Scientist: The target is a bacterial thioredoxin: MATVTVTEKTFNKTIEKGVTLIDFWATWCPPCQMQSPVLEELSNDLEGKVTIGKVDVDQEQNLAAQYQIQSIPTLLIFKDGQLVQSLVGFNPKPNLENVLAQYM

The starting nanobody, numbered sequentially along its chain, is: EVQLLESGGGEVQPGGSLRLSCAASGFTFSDYHMHWYRQAPGKQREWVSTITDDGSTYYAESVKGRFTISRDNAKNTLYLQMSSLRAEDTAVYYCARRKSNTLVGKVWGQGTLVTVKP

Computed backbone of the complex, before any changes:
Amino acid sequence: MATVTVTEKTFNKTIEKGVTLIDFWATWCPPCQMQSPVLEELSNDLEGKVTIGKVDVDQEQNLAAQYQIQSIPTLLIFKDGQLVQSLVGFNPKPNLENVLAQYM
Amino acid sequence: EVQLLESGGGEVQPGGSLRLSCAASGFTFSDYHMHWYRQAPGKQREWVSTITDDGSTYYAESVKGRFTISRDNAKNTLYLQMSSLRAEDTAVYYCARRKSNTLVGKVWGQGTLVTVKP
């Protein structure tokens, strides 16, 4: 299924159970635009197994500050509400599949 | 000292056109992503458009197809060509620079007012 838009109000619920990948992005960020279709494919392939959410850093400045996001894209991976890995920059689909498999 | 000076604002009728300029100095202009933002009365400053250091362009959905961002690295100048202007485009327009895709180290100009009269 498609990726989920995540806000400050929905963030904790989104990450609390299972494996969740959160993409911190902005519309003006070219590698973020490259990352988006990869995440849509991944969300479809991993439906029911991994939740993929997207946080717009211009709209959710408090979340970006909370996780000390200094450059974008940044992908955070959570397992049952705990941050387990951080990936900075564009990540191709095979890389993300390999990383996510470690926590599934 | 890094300076960004916007110009070209003014009053225009709906459907009209304006071209904004931003003269940059004090840094290597071609190394930076350049941005336009705007702030309407009573609203938060919002992103309008970006041109990257390599020339790729990006637009907010509300302006796509009507505004064109460009840069002239030889003149250290950023431009925003605005057409088909609407009342909701009334705002102070700000030029800004950022290094690549960082969220830190942004520098702003002082702004230029665009007023679209009904």

Colleague: All structures and binding changes discussed here are computed predictions, not measurements.

Scientist: What is the expected binding outcome of S100G, in the binder's CDR3?

Colleague: Probably improved binding, so this design becomes the template for further replacements. The starting nanobody cannot be placed reliably on the target, whereas this one can. G100 only grazes target W28, so the benefit may come from glycine letting the loop bend in ways other residues resist.

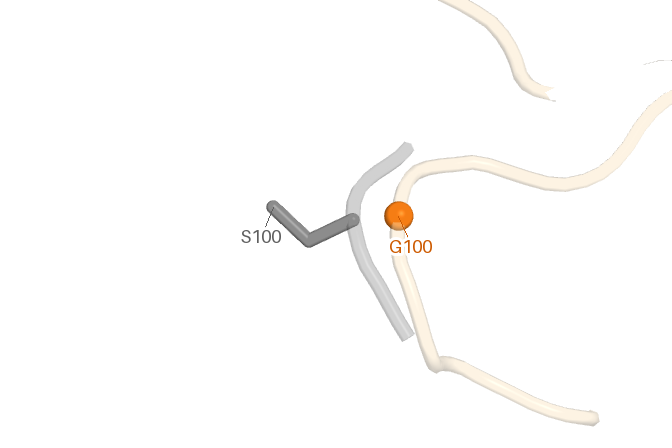
S100G is shown with no target residue near enough to draw; close-ups use gray for the old side chain, orange for the new and blue for target residues. In every panel, a dashed line is a polar contact in that particular model; the text follows the consensus of the predictions, so the two can differ.

Scientist: What's the predicted effect of R98S with L103G, both in CDR3?

Colleague: Negative, and strongly so. In the template, R98 lies against target W28 and forms a salt bridge with target D58. Binder L103 nestles among target W28, V57, I69, Q70 and I72, with a backbone hydrogen bond to Q70. The design has no dependable pose, plausibly because it gives up both a charge pair and a hydrophobic anchor.

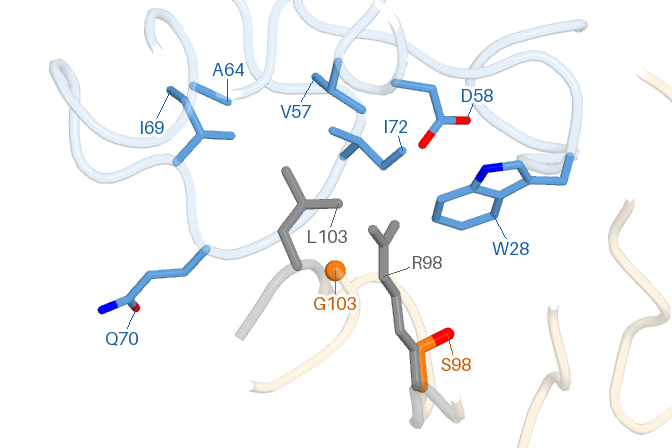
R98S and L103G, laid onto the earlier design's pose, are shown with target W28, V57, D58, I69, Q70 and I72.

Scientist: Does Y58I in CDR2, together with L103Y, make the binder stickier?

Colleague: No, it is predicted to be far less sticky. Binder Y58 rests against target T27 and W28 in the template. Isoleucine removes that aromatic ring, while tyrosine at 103 brings a larger, more polar group to leucine's mostly hydrophobic site. No clear binding arrangement emerges, and either replacement could contribute.

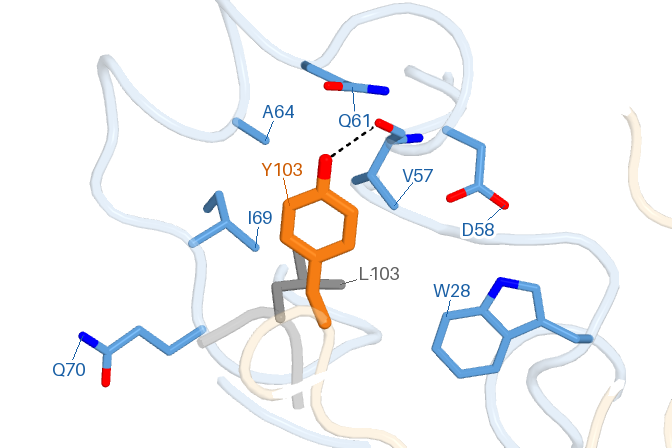
L103Y is shown with target W28, V57, D58, Q61, A64, I69 and Q70.

Scientist: What happens to affinity with D31S in CDR1 and N101D in CDR3?

Colleague: Predicted affinity falls. Binder D31 has no lasting contact, but N101 touches target C29, P31 and I72 and pairs its backbone with that of I72. A negative charge may suit this nonpolar patch poorly, though the new pose is uncertain and D31S cannot be ruled out.

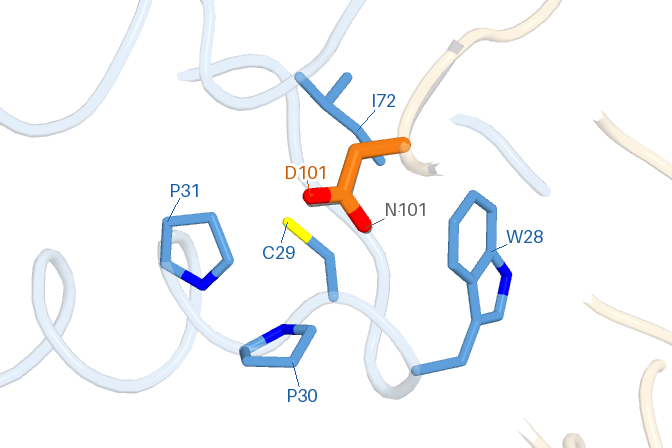
N101D is shown beside target W28, C29, P30, P31 and I72.

Scientist: What should we expect from L103Y alone?

Colleague: Probably diminished binding. Leucine's fit against target V57, I69 and I72 gives way to an unsettled pose, suggesting that a flat ring with a hydroxyl is a poor substitute. The setback is smaller than when Y58I accompanies it, which implies that isoleucine adds its own cost in that pair.

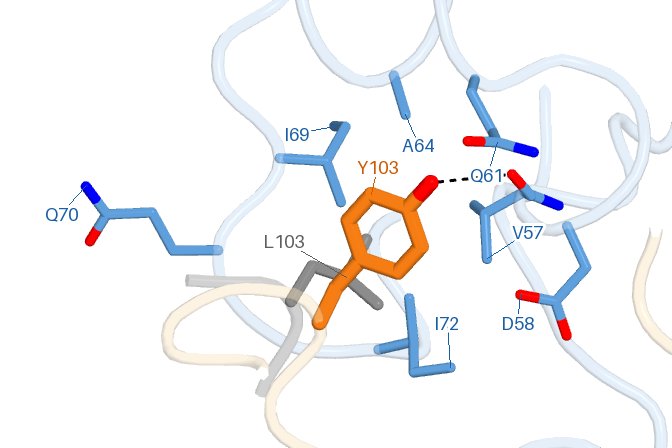
L103Y is shown among target V57, D58, Q61, A64, I69, Q70 and I72.

Scientist: And the effect of L103V?

Colleague: Negative, by prediction. Valine remains hydrophobic, but it is shorter and branches next to the backbone. The design cannot be positioned with confidence, perhaps because valine fails to span the site between target W28 and I69. Shape seems to matter here as well as hydrophobicity.

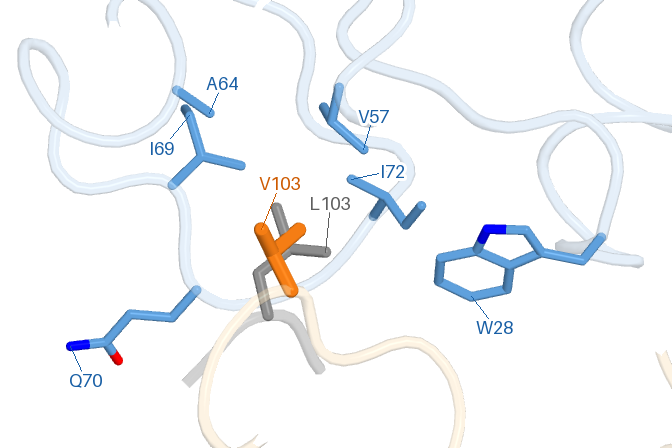
L103V is shown with target W28, V57, A64, I69, Q70 and I72.

Scientist: Do N101L and V104L, both in CDR3, make the binder stickier?

Colleague: No, it is expected to be less sticky. The template has N101 against target C29, P31 and I72, and V104 against target Q70. With two leucines there is no reliable pose. Added bulk might disturb this stretch, where the two backbones meet, but the replacements cannot be judged separately.

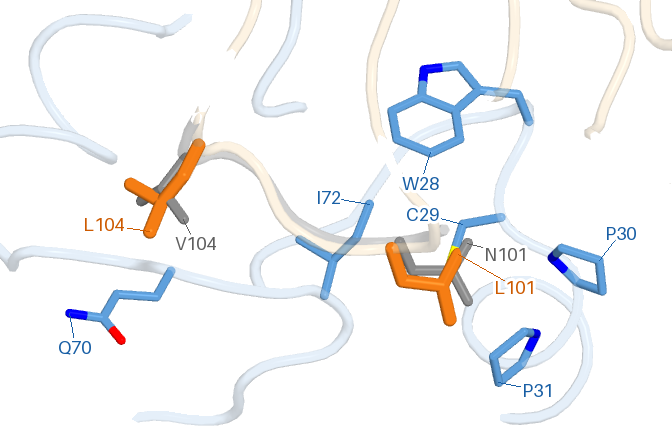
N101L and V104L are shown with target W28, C29, P30, P31, Q70 and I72.

Scientist: What happens to affinity when H33Y enters CDR1 and T52R enters CDR2?

Colleague: Computed affinity rises, and both replacements join S100G in the template. Y33 keeps histidine's contact with target W28 while offering a larger ring. T52 only brushes that tryptophan, whereas the longer R52 lies against target P30. Better ring packing, longer reach or both could account for the gain.

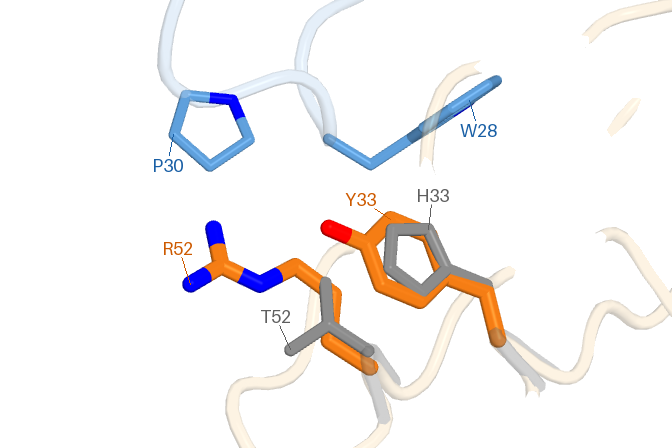
H33Y and T52R are shown with target W28 and P30.

Scientist: What is the expected outcome of Y33K on this template?

Colleague: Probably greatly diminished binding. The tyrosine against target W28 is gone, and the binder no longer settles into a convincing position. Histidine and tyrosine both present a flat ring to the tryptophan, something a flexible, charged lysine presumably cannot imitate.

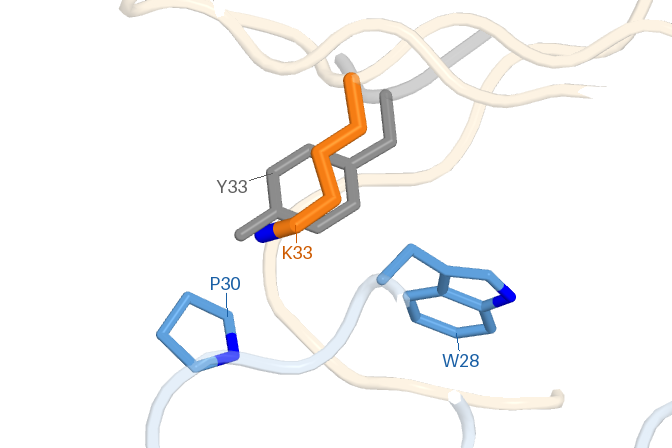
Y33K is shown near target W28 and P30.

Scientist: How do the CDR3 replacements N101P and T102R affect predicted binding?

Colleague: Negatively, by a wide margin. P101 keeps the packing and backbone hydrogen bond with target I72 but loses target C29 and P31. R102 skims target Q70 and S71, as threonine does, and drops a faint contact with target W28. Lost packing or proline's rigidity may be responsible, though arginine could share the blame.

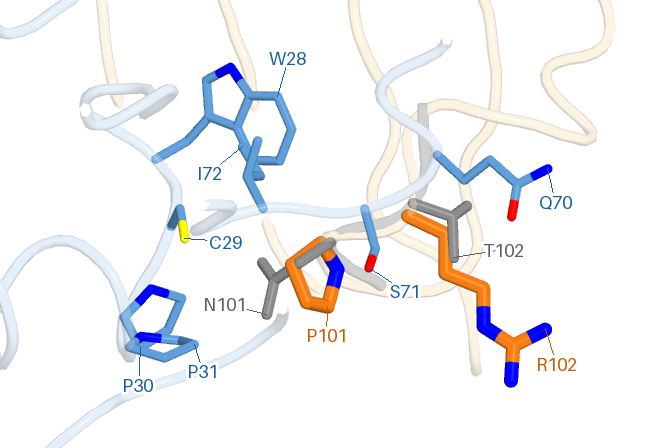
N101P and T102R are shown with target W28, C29, P30, P31, Q70, S71 and I72.

Scientist: Do T50I and Y58F, both in CDR2, make the binder stickier?

Colleague: No, much less sticky in the prediction. I50 still meets target W28, but F58 does not hold tyrosine's contacts with target T27 and W28. Elsewhere, binder Y33 leaves that tryptophan, and binder Y37 loses its hydrogen bond to target D58. Each replacement removes a hydroxyl, and together they appear to shift how the binder sits.

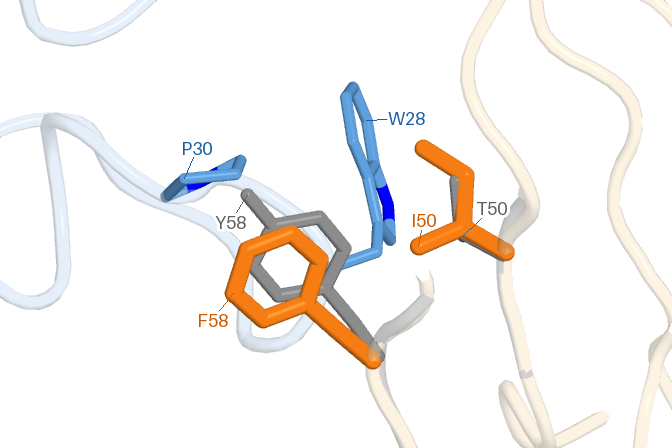
T50I and Y58F are shown with target W28 and P30, with the old binder laid onto the new pose.

Scientist: What happens to affinity with R98Y?

Colleague: Modelled affinity falls sharply. Both side chains press against target W28, so the contacts do not explain the drop. Losing a positive charge near target D58 is one possibility, although the salt bridge seen earlier is not a steady feature of this template.

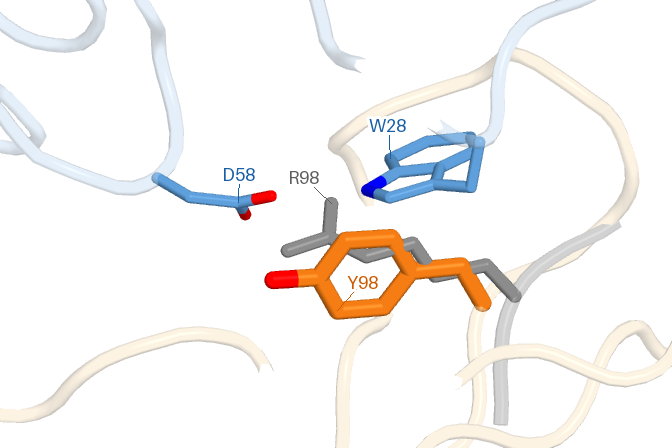
R98Y is shown with target W28 and D58.

Scientist: What outcome is expected from N101V with L103S?

Colleague: Probably much weaker binding. In the template, these two positions make backbone hydrogen bonds to target I72 and Q70 and pack against the surrounding residues. Valine adds branching near the backbone, and serine leaves a small polar group where leucine meets target V57 and I69. No trustworthy pose remains, as with the other replacements of L103.

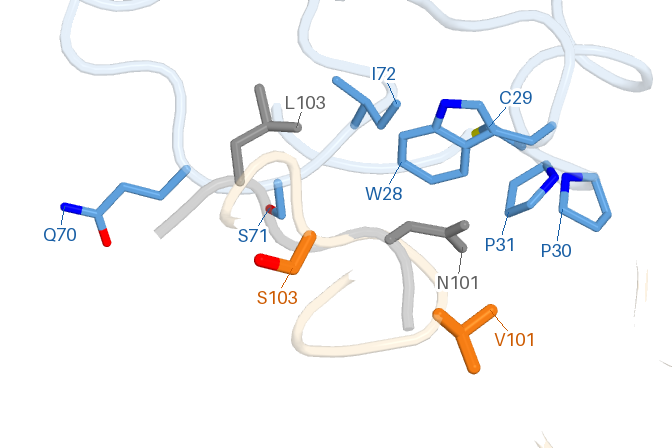
N101V and L103S are shown with target W28, C29, P30, P31, Q70, S71 and I72.

Scientist: What's the effect of K106R in CDR3?

Colleague: Neutral, as computed, so the template keeps lysine. K106 has no consistent partner, and arginine makes only a glancing contact with target Q61. Exchanging one long, positive side chain for another at the edge of the interface seems to matter little.

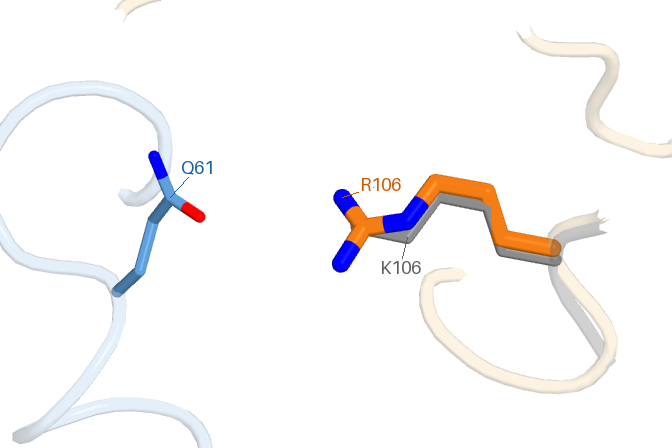
K106R is shown with target Q61.

Scientist: Does G100Y make the binder stickier?

Colleague: No, it is predicted to be less sticky. Despite its size, tyrosine only grazes target W28, just as glycine does. Binder Y33 gains a contact with target P30, but binder Y37 loses its hydrogen bond to target D58. Glycine outranks both serine and tyrosine here, which fits a role in shaping the loop.

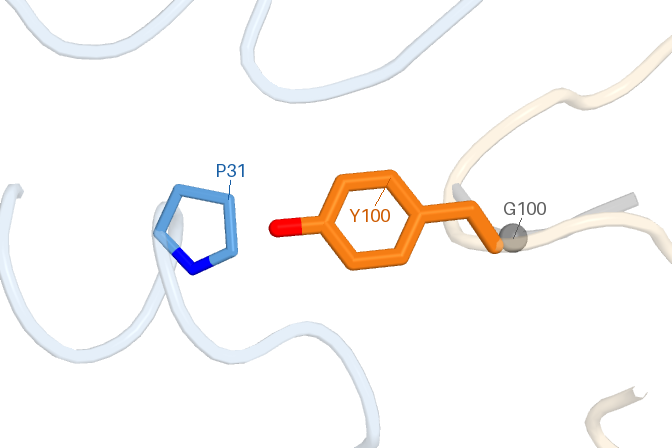
G100Y is shown with target P31.

Scientist: What happens to affinity when N101I and V104K are introduced?

Colleague: Expected affinity falls. I101 keeps the contacts with target C29, P31 and I72 and adds target W28, but the backbone hydrogen bond to I72 disappears. K104 leans on target Q70 as valine does. Extra hydrophobic contact may not repay the lost bond, though the new charge could also matter.

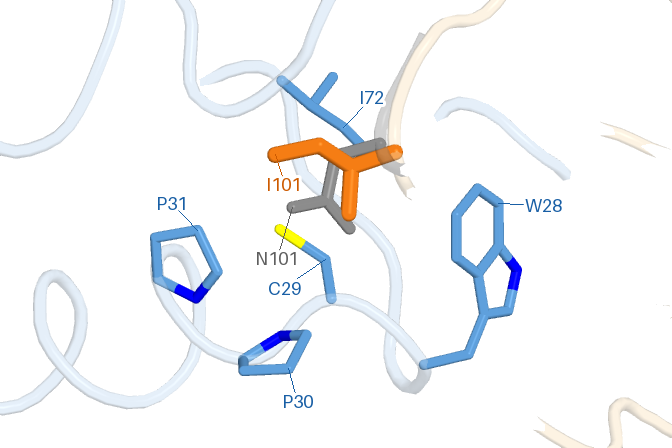
N101I is shown with target W28, C29, P30, P31 and I72.

Scientist: What is the expected binding outcome of R52Y with R98G?

Colleague: Probably severely diminished binding. The template's R52 rests on target P30 and its R98 on target W28, and without them the binder's placement is uncertain. Two positive charges go at once, and glycine leaves no side chain at 98. Other designs lacking R98 also fare badly, but the share due to R52Y is unknown.

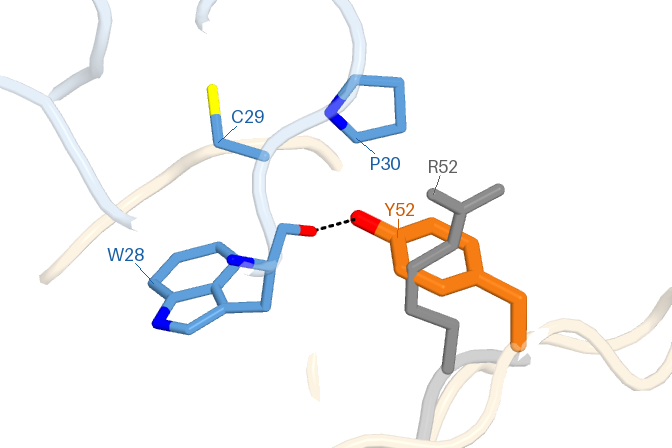
R52Y is shown with target W28, C29 and P30.

Scientist: What's the predicted effect of T50F?

Colleague: Negative, heavily so. The small threonine sits directly against target W28, and with phenylalanine no well-defined pose is found. A likely reason is crowding, since several binder side chains already surround that tryptophan and may leave no room for another ring.

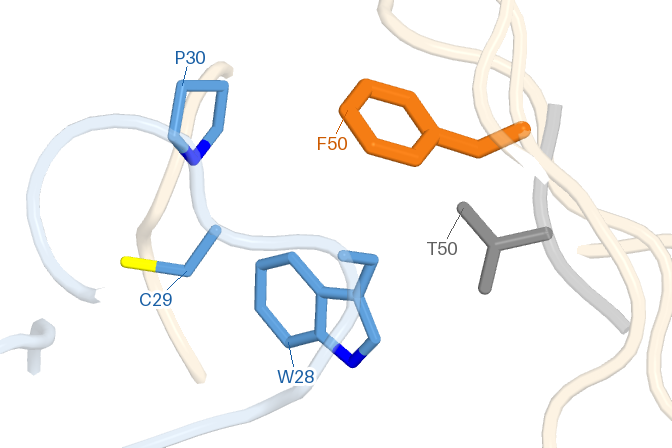
T50F is shown with target W28, C29 and P30.

Scientist: Do Y58R and T102S make the binder stickier?

Colleague: Yes, stickier by prediction, and both enter the template. R58 gives up target T27 but stays against target W28 and adds a hydrogen bond to target Q33. S102 trades threonine's light contacts for a hydrogen bond to the backbone of target Q70. Elsewhere, binder Y37 now packs against target D58, binder R98 regains its salt bridge to that aspartate, and binder W47 meets target T27, while binder R45 loses a backbone hydrogen bond to target Q61. The credit belongs to the pair, as neither is tried alone.

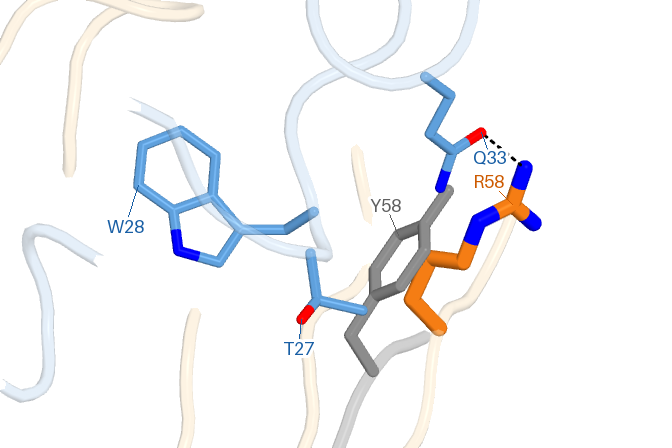
Y58R is shown with target T27, W28 and Q33.

Scientist: Which design is best overall?

Colleague: The one carrying H33Y, T52R, Y58R, S100G and T102S. Its predicted binding is far better than the starting nanobody's, with moderate confidence in the modelled interface. Its sequence is: EVQLLESGGGEVQPGGSLRLSCAASGFTFSDYYMHWYRQAPGKQREWVSTIRDDGSTRYAESVKGRFTISRDNAKNTLYLQMSSLRAEDTAVYYCARRKGNSLVGKVWGQGTLVTVKP

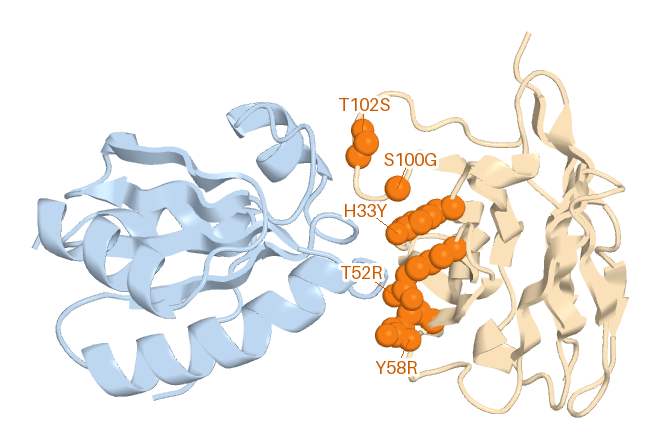
The whole final complex is shown with the target in pale blue, the binder in pale orange and side chains that differ from the start as orange spheres.

Scientist: So what does this target want from a binder?

Colleague: The predictions favor a snug enclosure for target W28, built from rings at binder Y33, H35 and W47, a small T50, and the longer side chains of R58, R98 and L103. They also favor CDR3 backbone pairing, with N101 bonded to target I72 and L103 to target Q70. Leucine suits the hydrophobic site at 103 best among the residues tried, and glycine is preferred at 100. Polar contacts complete the interface: binder R98 and framework Y37 with target D58, binder R58 with target Q33, and binder R52 and S102 with the target backbone at W28 and Q70.

The predictions argue against lysine at 33, a bulky ring at 50 or 100, and replacing R98 or L103. Every design that replaces N101 also ranks lower, though always with a second replacement present, so keeping asparagine is the cautious choice.